The target was a PHP domain-containing protein from Bacteroidales.

Target sequence: MPRFRVDLHIHTLLSPCGELSMSPEVIVRRALAAGLDAIAVCDHNSTLQTPVVVEIGRREGLAVFYGAELTTREEAHLVALLPDAETAARLQAWIDAHIVRIPNRPDKLGDQMWVDEGELIAGEVPWYLNAPLGCSAEQTAAEVVRLGGLVVPAHVDRVANSLVGQLGFLPAHLPVAALEYNHPARYEALLHTHPNLRDYTAYTASDAHYPDAIGSNPAWLYAQNLTFGELRMAMAEEGGRRIVSTSTEP

Starting binder sequence: MEEELEFVKEFLRKIGVFDENKPYKLYEDDGKPPSSAIFNLEGVSLKDYMELKRLLFEKFGLRDKKNKRF

The two are predicted to dock like this:
């Protein structure tokens, strides 16, 4: 079974907290320089920048998955990983219909611009992207799954904006594909207080907001190739496929 | 405000992307001095926008919220 080095949680300049230097070209070049075979673009409540990163990655030999980091009504972060551009556009329409509309203040909250393939500014998102959706974690996860996506609670080992931090537990009926954590020691501590989480596939990602963080927390994806179907099977541990932190398996 | 905006317009003219018909505008915060946050910049390169923010800080002290961390 081949293995691929991946980082499935990277923000772009579109996220208000992301540095302006997180352009599609910089992201692809830094990911390749870090030895990554694939990334996922997961801006806060948006898929707008992803198609540009996908295209540049395709030309330069980096696989790029579509994604978003969704903020639920409880203010928990759920990563959605998506099979294609059409699904990403459908999720974007759903986000636009449900985001709590707080006008952005770029001077206080950060620019929310996205760029085209020539890295010219293509537009701005006028609503603050870190605002919550008007949907619960359960409603949000159900919609992602209905569209054909994968739900991964983000940085579960972090207190702020983690599903476990905001809710106190992982809801049993939530259709979770895998758990993302950032720091092995914090995750191990979490497993001591929430031992049921050991039943889930779990992997690391960088949550990168600036170029030097890309690939800082990679995972091994054991799969036949870098397709979404293989990613889905790896999170489900089907047919010898799996995903695991590089800190667990050097 | 007027001085900062004229600097922005002159920068855009110098790099050849100024559009007379665009209502360029700096953000204001309750009558406070503007920040380097600007809108109506479709078609401006990201590199030029970052340079403009650097110059606005140097000349007028206007800060960019997306400051790089070291």
């Amino acid at each position: 079974m081949p293995r691929f080095r991946v980082d499935l949680h990277i923000h772009t300049l579109l996220s208000p907290c992301g540095e302006l230097s997180m352009s599609p070209e910089v992201i692809v070049r830094r990911a390749l320089a870090a030895g990554l075979d694939a990334i996922a673009v997961c801006d806060h409540n948006s898929t707008l920048q992803t198609p540009v990163v996908v295209e540049i990655g395709r030309r330069e030999g980096l696989a790029v998955f579509y994604g978003a980091e969704l903020t639920t009504r409880e203010e928990a972060h759920l990563v959605a990983l998506l099979p294609d551009a059409e699904t990403a556009a459908r999720l974007q329409a759903w986000i636009d219909a449900h985001i709590v509309r707080i006008p952005n203040r770029p001077d206080k909250l950060g620019d929310q611009m996205w760029v085209d393939e020539g890295e010219l500014i293509a537009g701005e998102v006028p609503w603050y992207l870190n605002a919550p959706l008007g949907c619960s974690a359960e409603q949000t996860a159900a919609e992602v799954v209905r569209l054909g996506g994968l739900v991964v609670p983000a940085h579960v080992d972090r207190v702020a904006n983690s599903l476990v931090g905001q809710l106190g537990f992982l809801p049993a009926h939530l259709p979770v594909a895998a758990l993302e954590y950032n720091h092995p020691a914090r995750y191990e501590a979490l497993l001591h207080t929430h031992p049921n989480l050991r039943d889930y596939t779990a992997y690391t990602a960088s949550d990168a907001h600036y170029p030097d963080a890309i690939g800082s927390n990679p995972a091994w994806l054991y799969a036949q190739n870098l397709t979404f179907g293989e990613l889905r099977m790896a999170m489900a541990e089907e047919g010898g496929r799996r995903i695991v932190s590089t800190s667990t398996e050097p | 405000m007027e001085e900062e905006l004229e600097f922005v317009k002159e920068f855009l003219r110098k790099i050849g992307v100024f559009d007379e018909n665009k209502p360029y505008k700096l953000y204001e915060d309750d009558g406070k001095p503007p920040s380097s946050a600007i809108f109506n910049l479709e078609g401006v390169s990201l590199k030029d926008y970052m340079e403009l923010k650097r110059l606005l800080f140097e000349k007028f002290g206007l800060r960019d919220k997306k400051n790089k961390r070291f």

All structures, and all judgments of whether a swap strengthened, weakened or maintained binding, came from computation rather than measurement.

The first variant carried the binder swaps E42T/M50Q. In the starting design, which served as the parent, loop residue E42 grazed target I121, A122 and G123, while M50 in helix 2 lay against target L20 and S21. Predicted binding was essentially unchanged, and the parent was kept. T42 remained peripheral, and Q50 hydrogen-bonded to the backbone of target L20, perhaps offsetting the lost methionine packing.

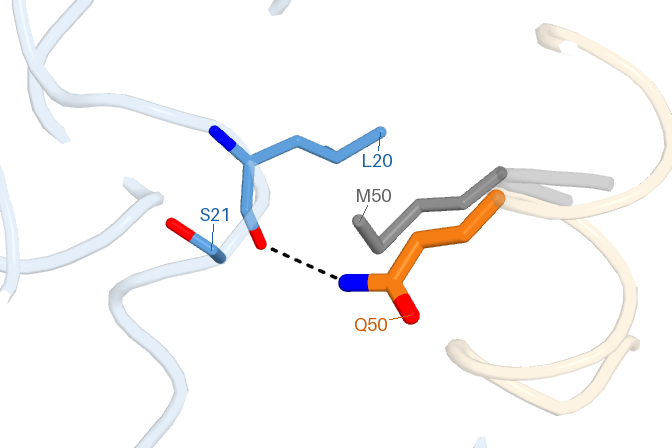
M50Q beside target L20 and S21, with the old side chain gray, the new one orange and target residues blue. Only one of the repeated predictions is pictured each time, with dashes for its possible hydrogen bonds; the discussion ignores those that don't recur across predictions.

In F39L/K53L, F39 of strand 2 had no stable target contact, whereas K53 of helix 2 touched target L20 and formed a salt bridge with target D111. The pair was predicted to preserve binding and was not adopted. L39 made no lasting contact and L53 only brushed the lysine's partners, suggesting that this salt bridge was dispensable.

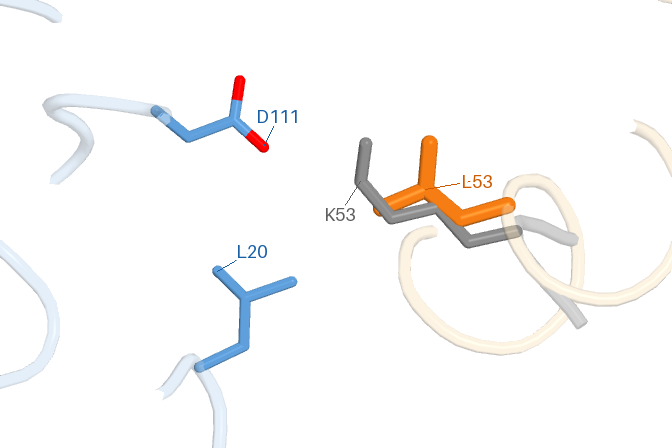
K53L with target L20 and D111.

S35F/K68Y replaced a strand 2 serine at the fringe of target D107 and a loop lysine with no regular partner. Modelled binding stayed level, leaving the parent in place. Neither aromatic ring settled against the target, so the added bulk probably buried little surface.

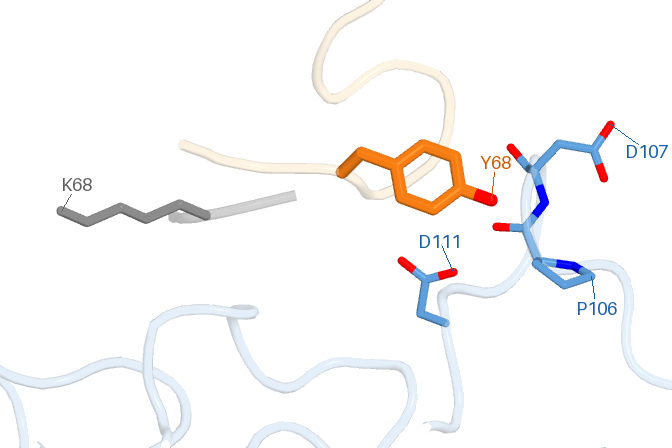
K68Y with target P106, D107 and D111, the old binder superposed on the new pose.

Y27F/K68Y combined the same loop swap with removal of the hydroxyl from Y27, which rested on target P106 and D107 from strand 1. No clear change in binding was predicted, and the parent stood. F27 lay against target R105, while binder S36 and I38 picked up contacts along target R105 to D107, possibly compensating. Y68 remained unengaged.

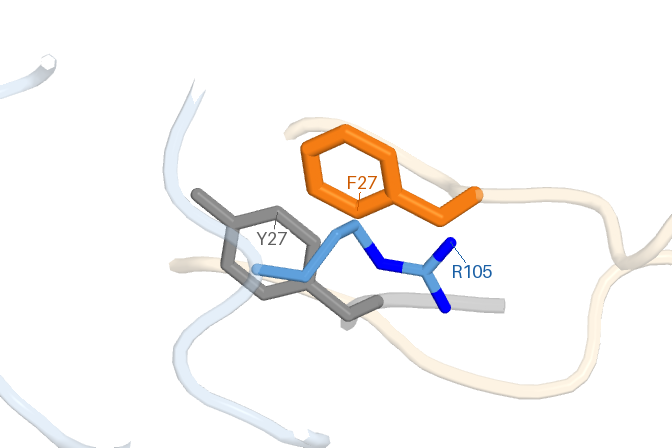
Y27F with target R105, the old binder superposed on the new pose.

Next came L46I/K65Q. L46 in helix 2 touched target L13 and shared a backbone hydrogen bond with target E119; loop residue K65 lay along target K108, L109 and G110. This variant was predicted to improve binding and became the parent. I46 kept the leucine's contacts and added target I121, while Q65 touched target D107, K108 and G110 and hydrogen-bonded to the K108 backbone. Either a closer hydrophobic fit or the new polar contact could have been responsible.

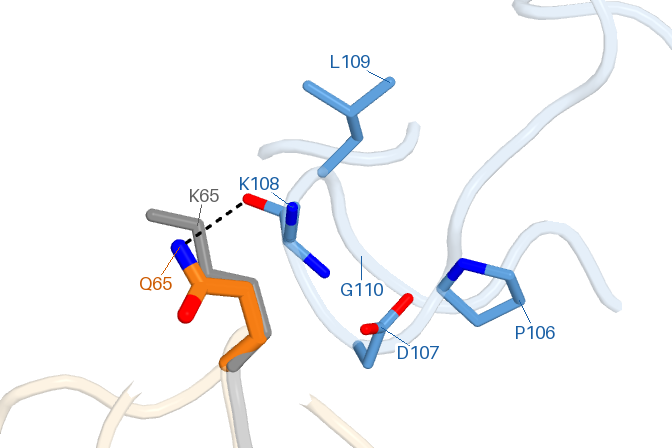
K65Q beside target P106, D107, K108, L109 and G110.

K53G/Q65E altered that glutamine together with the lysine contacting target L20 and D111. The swaps were predicted to impair binding and were discarded. Neither new residue held a contact, the binder shifted, and its Y27 left target P106 and D107. Since K53L had been tolerated, the lost salt bridge seemed an insufficient explanation. Glycine may have loosened the helix, or E65 may have been repelled by target D107 and D111.

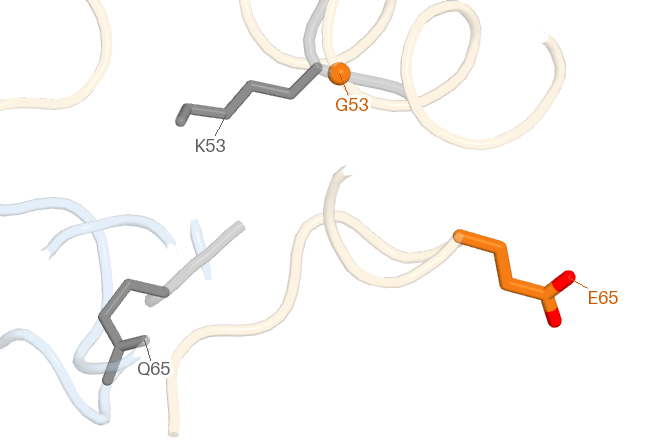
K53G/Q65E, the old binder superposed on the new pose, with no target residue near enough to draw.

I46F/Q65N enlarged the residue touching target L13 and I121 and shortened the one bonded to the backbone of target K108. Binding was predicted to be severely impaired, so the parent was retained. F46 contacted target L13, L20 and V115, and N65 bonded to the backbone of target D107 instead. Binder Y49 lost target L20 and binder M50 lost target S21, suggesting that the ring crowded its neighbors, although the swaps were not tested separately.

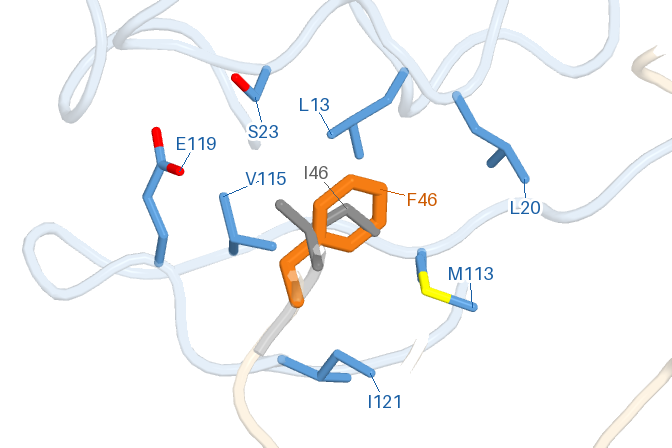
I46F among target L13, L20, S23, M113, V115, E119 and I121.

Y49K/M50S changed adjacent residues of helix 2. Y49 had nestled among target L20, D111, M113 and I121, hydrogen-bonding to D111, and M50 had covered target L20 and S21. The variant was predicted to impair binding greatly and was dropped. K49 formed a salt bridge with target D111 and touched target M113, but S50 scarcely reached target L20 and the binder moved. A charge pair apparently could not replace the hydrophobic surface these residues had supplied together.

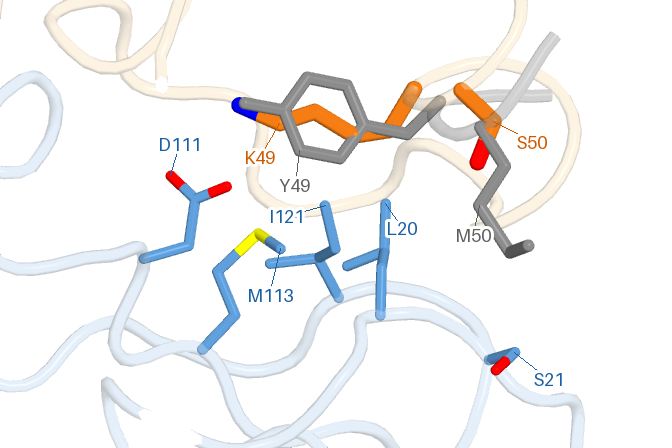
Y49K/M50S with target L20, S21, D111, M113 and I121.

F39K/L41V involved two marginal residues: F39 skimmed target E124 in this parent, and loop residue L41 skimmed target M113 and I121. An improvement in binding was predicted, and both swaps were carried forward. V41 settled against target I121, K39 had no stable partner, and binder D29 gained salt bridges with target R105 and K108. Valine may have fitted better, or lysine may have suited a position near an acidic residue.

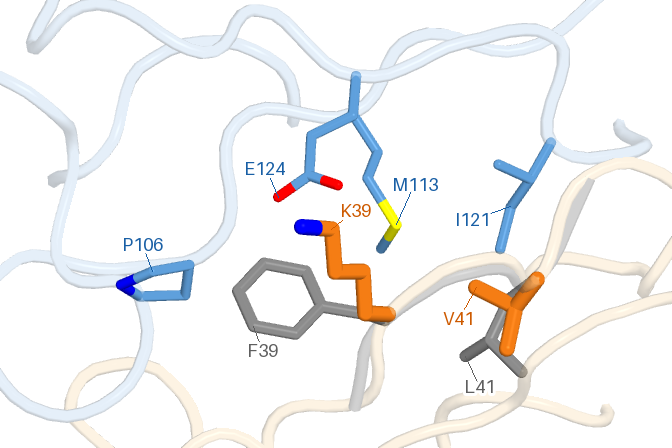
F39K/L41V with target P106, M113, I121 and E124.

S36V/Q65K replaced an unengaged serine in strand 2 and restored the original lysine at position 65. Here Q65 had lain along target K108 to G110, with a backbone hydrogen bond to target D107. Predicted to improve binding, this variant became the parent. V36 only grazed target D107, and K65 touched target D107, K108 and G110. Binder D29 exchanged its salt bridges for packing and a backbone hydrogen bond with target D107. Valine may have stabilized the strand, or lysine may have complemented the nearby acidic side chains.

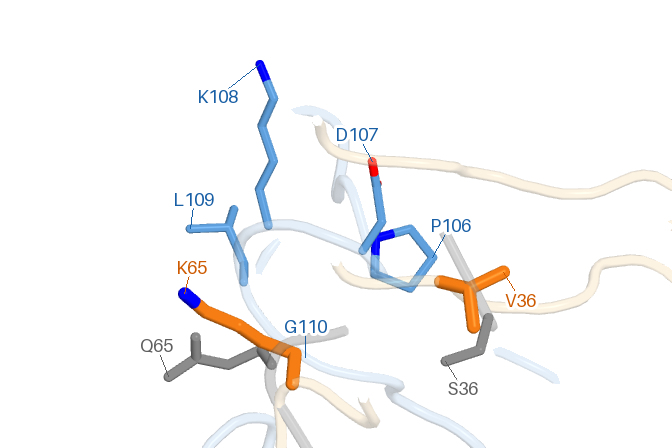
S36V/Q65K beside target P106, D107, K108, L109 and G110.

D64S/R69I removed two loop charges: D64 sat near the like-charged target D111, and R69 lightly touched target E19. The pair was predicted to impair binding and was rejected. S64 brushed target L20, and I69 had no persistent contact. The contacts explained this poorly, though D64 may have shaped the binder's loop, or R69 may have offered loose electrostatic attraction.

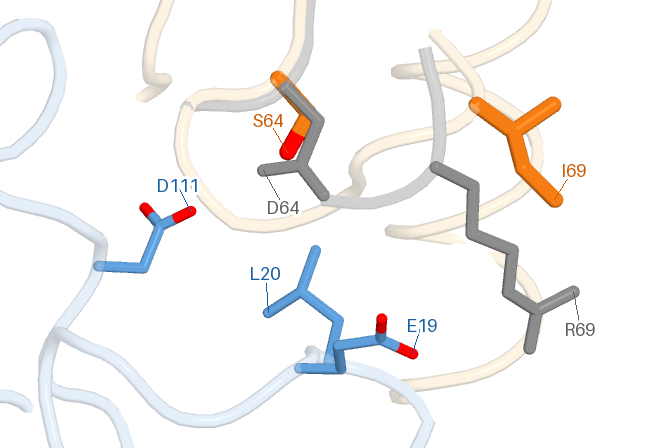
D64S/R69I with target E19, L20 and D111.

In Y27E/A37S, the tyrosine had rested on target P106 and D107, and the strand 2 alanine on P106. Binding was predicted to hold steady, and the parent remained. E27 touched target D107 despite their shared charge, while S37 kept target P106 and hydrogen-bonded to target D111. Repulsion and the new bond may have cancelled.

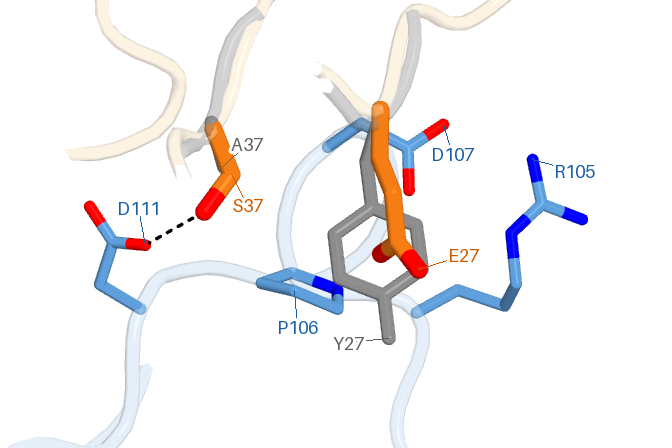
Y27E/A37S with target R105, P106, D107 and D111.

Y27H/M50L exchanged the same tyrosine and the methionine over target L20 and S21. The predicted effect was neutral, and neither swap was kept. H27 retained only target D107, while L50 reproduced the methionine's contacts, as might be expected of a similarly sized hydrophobic side chain.

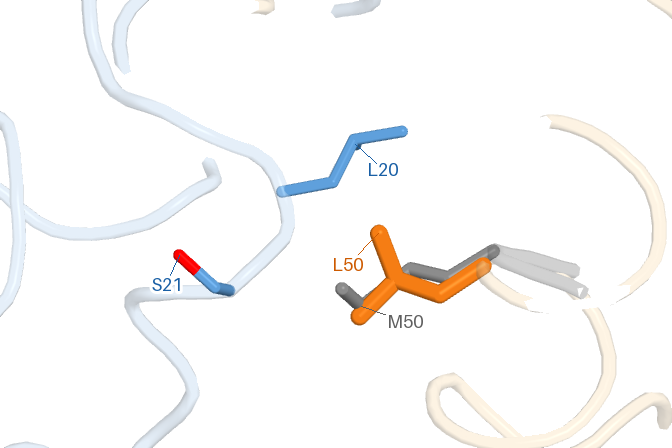
M50L beside target L20 and S21.

D29E/K68R conserved both charges. D29 in strand 1 had contacted target D107 and K108, and K68 had been at the edge of target C17 and E19. Computed binding was comparable to that of the parent, which was retained. E29 added a salt bridge with target R105, and R68 touched target E19 and Y210, making a backbone hydrogen bond to E19. These gains may have been offset by the cost of ordering and desolvating long, charged side chains.

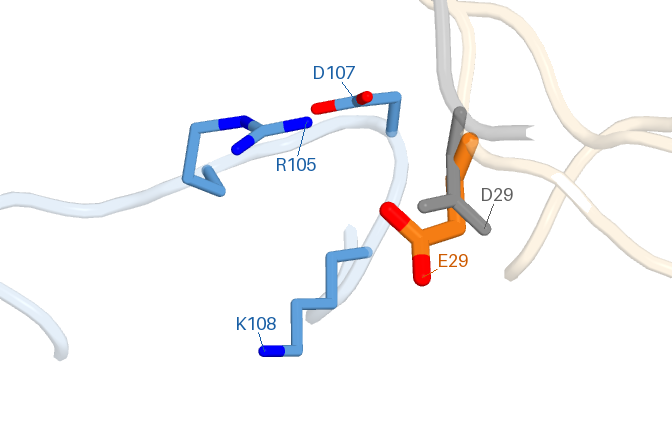
D29E with target R105, D107 and K108.

E28T/M50W changed a strand 1 residue that grazed target R105 and D107, along with the methionine on target L20 and S21. It was predicted to preserve binding and was not taken forward. T28 made a backbone hydrogen bond to target R105. W50 contacted only target L20, suggesting that the larger ring found no additional surface to cover.

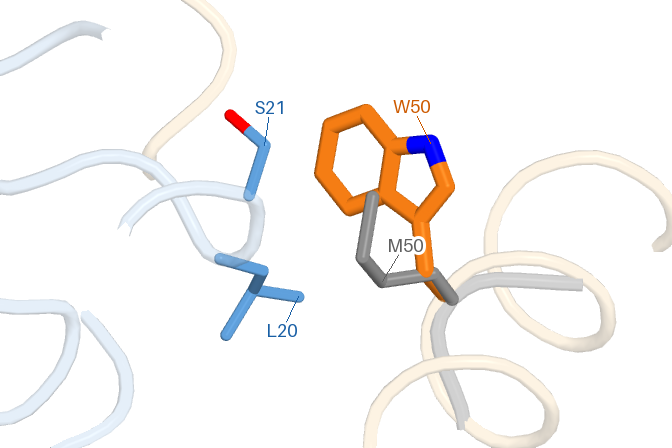
M50W beside target L20 and S21.

E28D/V44T shortened the same glutamate and added a hydroxyl at loop residue V44, whose backbone paired with that of target I121. These swaps were predicted to impair binding and were set aside. D28 stayed peripheral and T44 kept the backbone bond, but packing was lost between binder V41 and target I121, and between binder D29 and target D107. Aspartate's low strand propensity or added polarity beside a hydrophobic contact could have contributed.

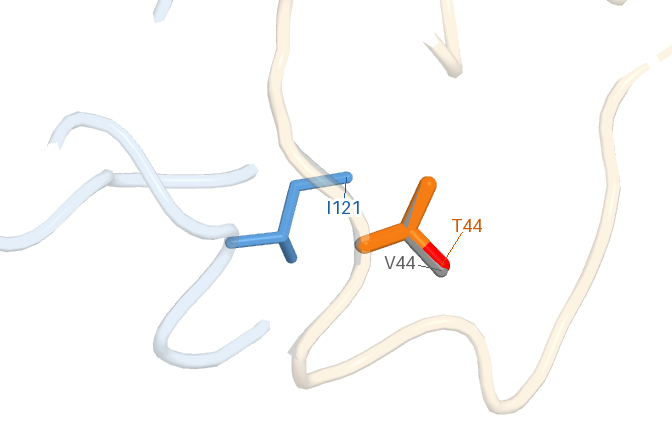
V44T beside target I121.

Y27W/I46F enlarged both the residue on target P106 and D107 and the one on target L13. The prediction was impaired binding, and the parent stayed. W27 added target R105, and F46 spread onto target L20, S23, V115 and E119, but binder Y49, M50 and K66 lost packing against target D111, S21 and L20, respectively. Both variants containing F46 thus disturbed neighboring contacts, consistent with crowding.

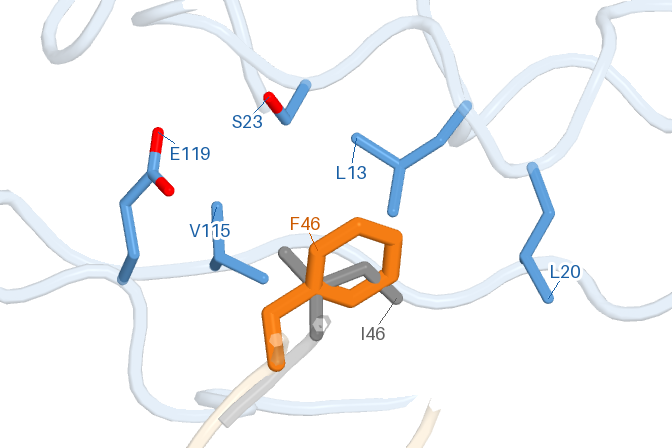
I46F among target L13, L20, S23, V115 and E119.

E28D/D64S altered the glutamate bordering target R105 and D107 and the aspartate near target D111. The combination was predicted to impair binding sharply and was discarded. D28 gained a backbone hydrogen bond to target D107 and S64 skimmed target L20, which did not account for the loss. Each swap had appeared in another unfavorable variant, hinting at effects on the binder's own conformation.

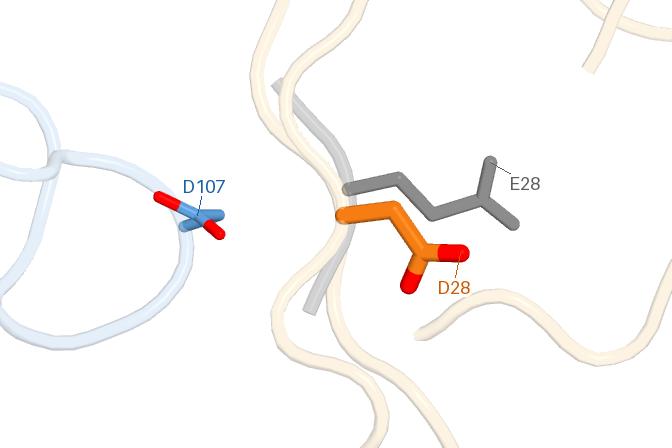
E28D beside target D107.

The best design overall was the parent established by S36V/Q65K. It differed from the start by S36V/F39K/L41V/L46I, swaps that together were predicted to improve binding greatly, and its interface was modelled with confidence.

Final binder sequence: MEEELEFVKEFLRKIGVFDENKPYKLYEDDGKPPSVAIKNVEGVSIKDYMELKRLLFEKFGLRDKKNKRF

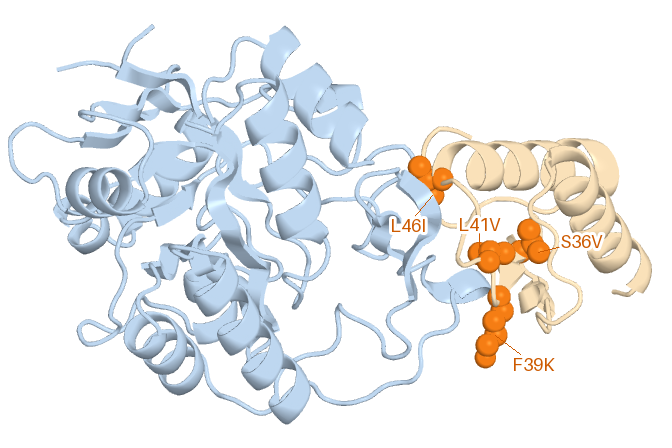
The final complex, with the target pale blue, the binder pale orange and side chains that differ from the start as orange spheres.

Overall, the predictions favored a binder that covered the hydrophobic target residues L13, L20, M113 and I121 with closely fitting side chains: a compact aliphatic residue at binder position 46, valine at 41, and a tyrosine at 49 that also hydrogen-bonded to target D111. Backbone bonds from binder G43 and V44 to target I121, and from binder I46 to target E119, bordered this patch. Binder K66, never varied, hydrogen-bonded to the backbone of target L13, S15, G18 and D111. Lysine or glutamine at binder position 65 suited the stretch from target D107 to G110, while binder V36 and K39 accompanied gains despite little direct contact.

Binder positions 27 and 50 accepted varied side chains, and extra peripheral contacts brought little predicted benefit. The predictions disfavored variants with phenylalanine at 46, aspartate at 28 or serine at 64, as well as Y49K/M50S and K53G/Q65E. Because swaps came in pairs, preferences at single positions remained inferences, but the pattern favored preserving the central hydrophobic fit and its supporting backbone over adding bulk or salt bridges.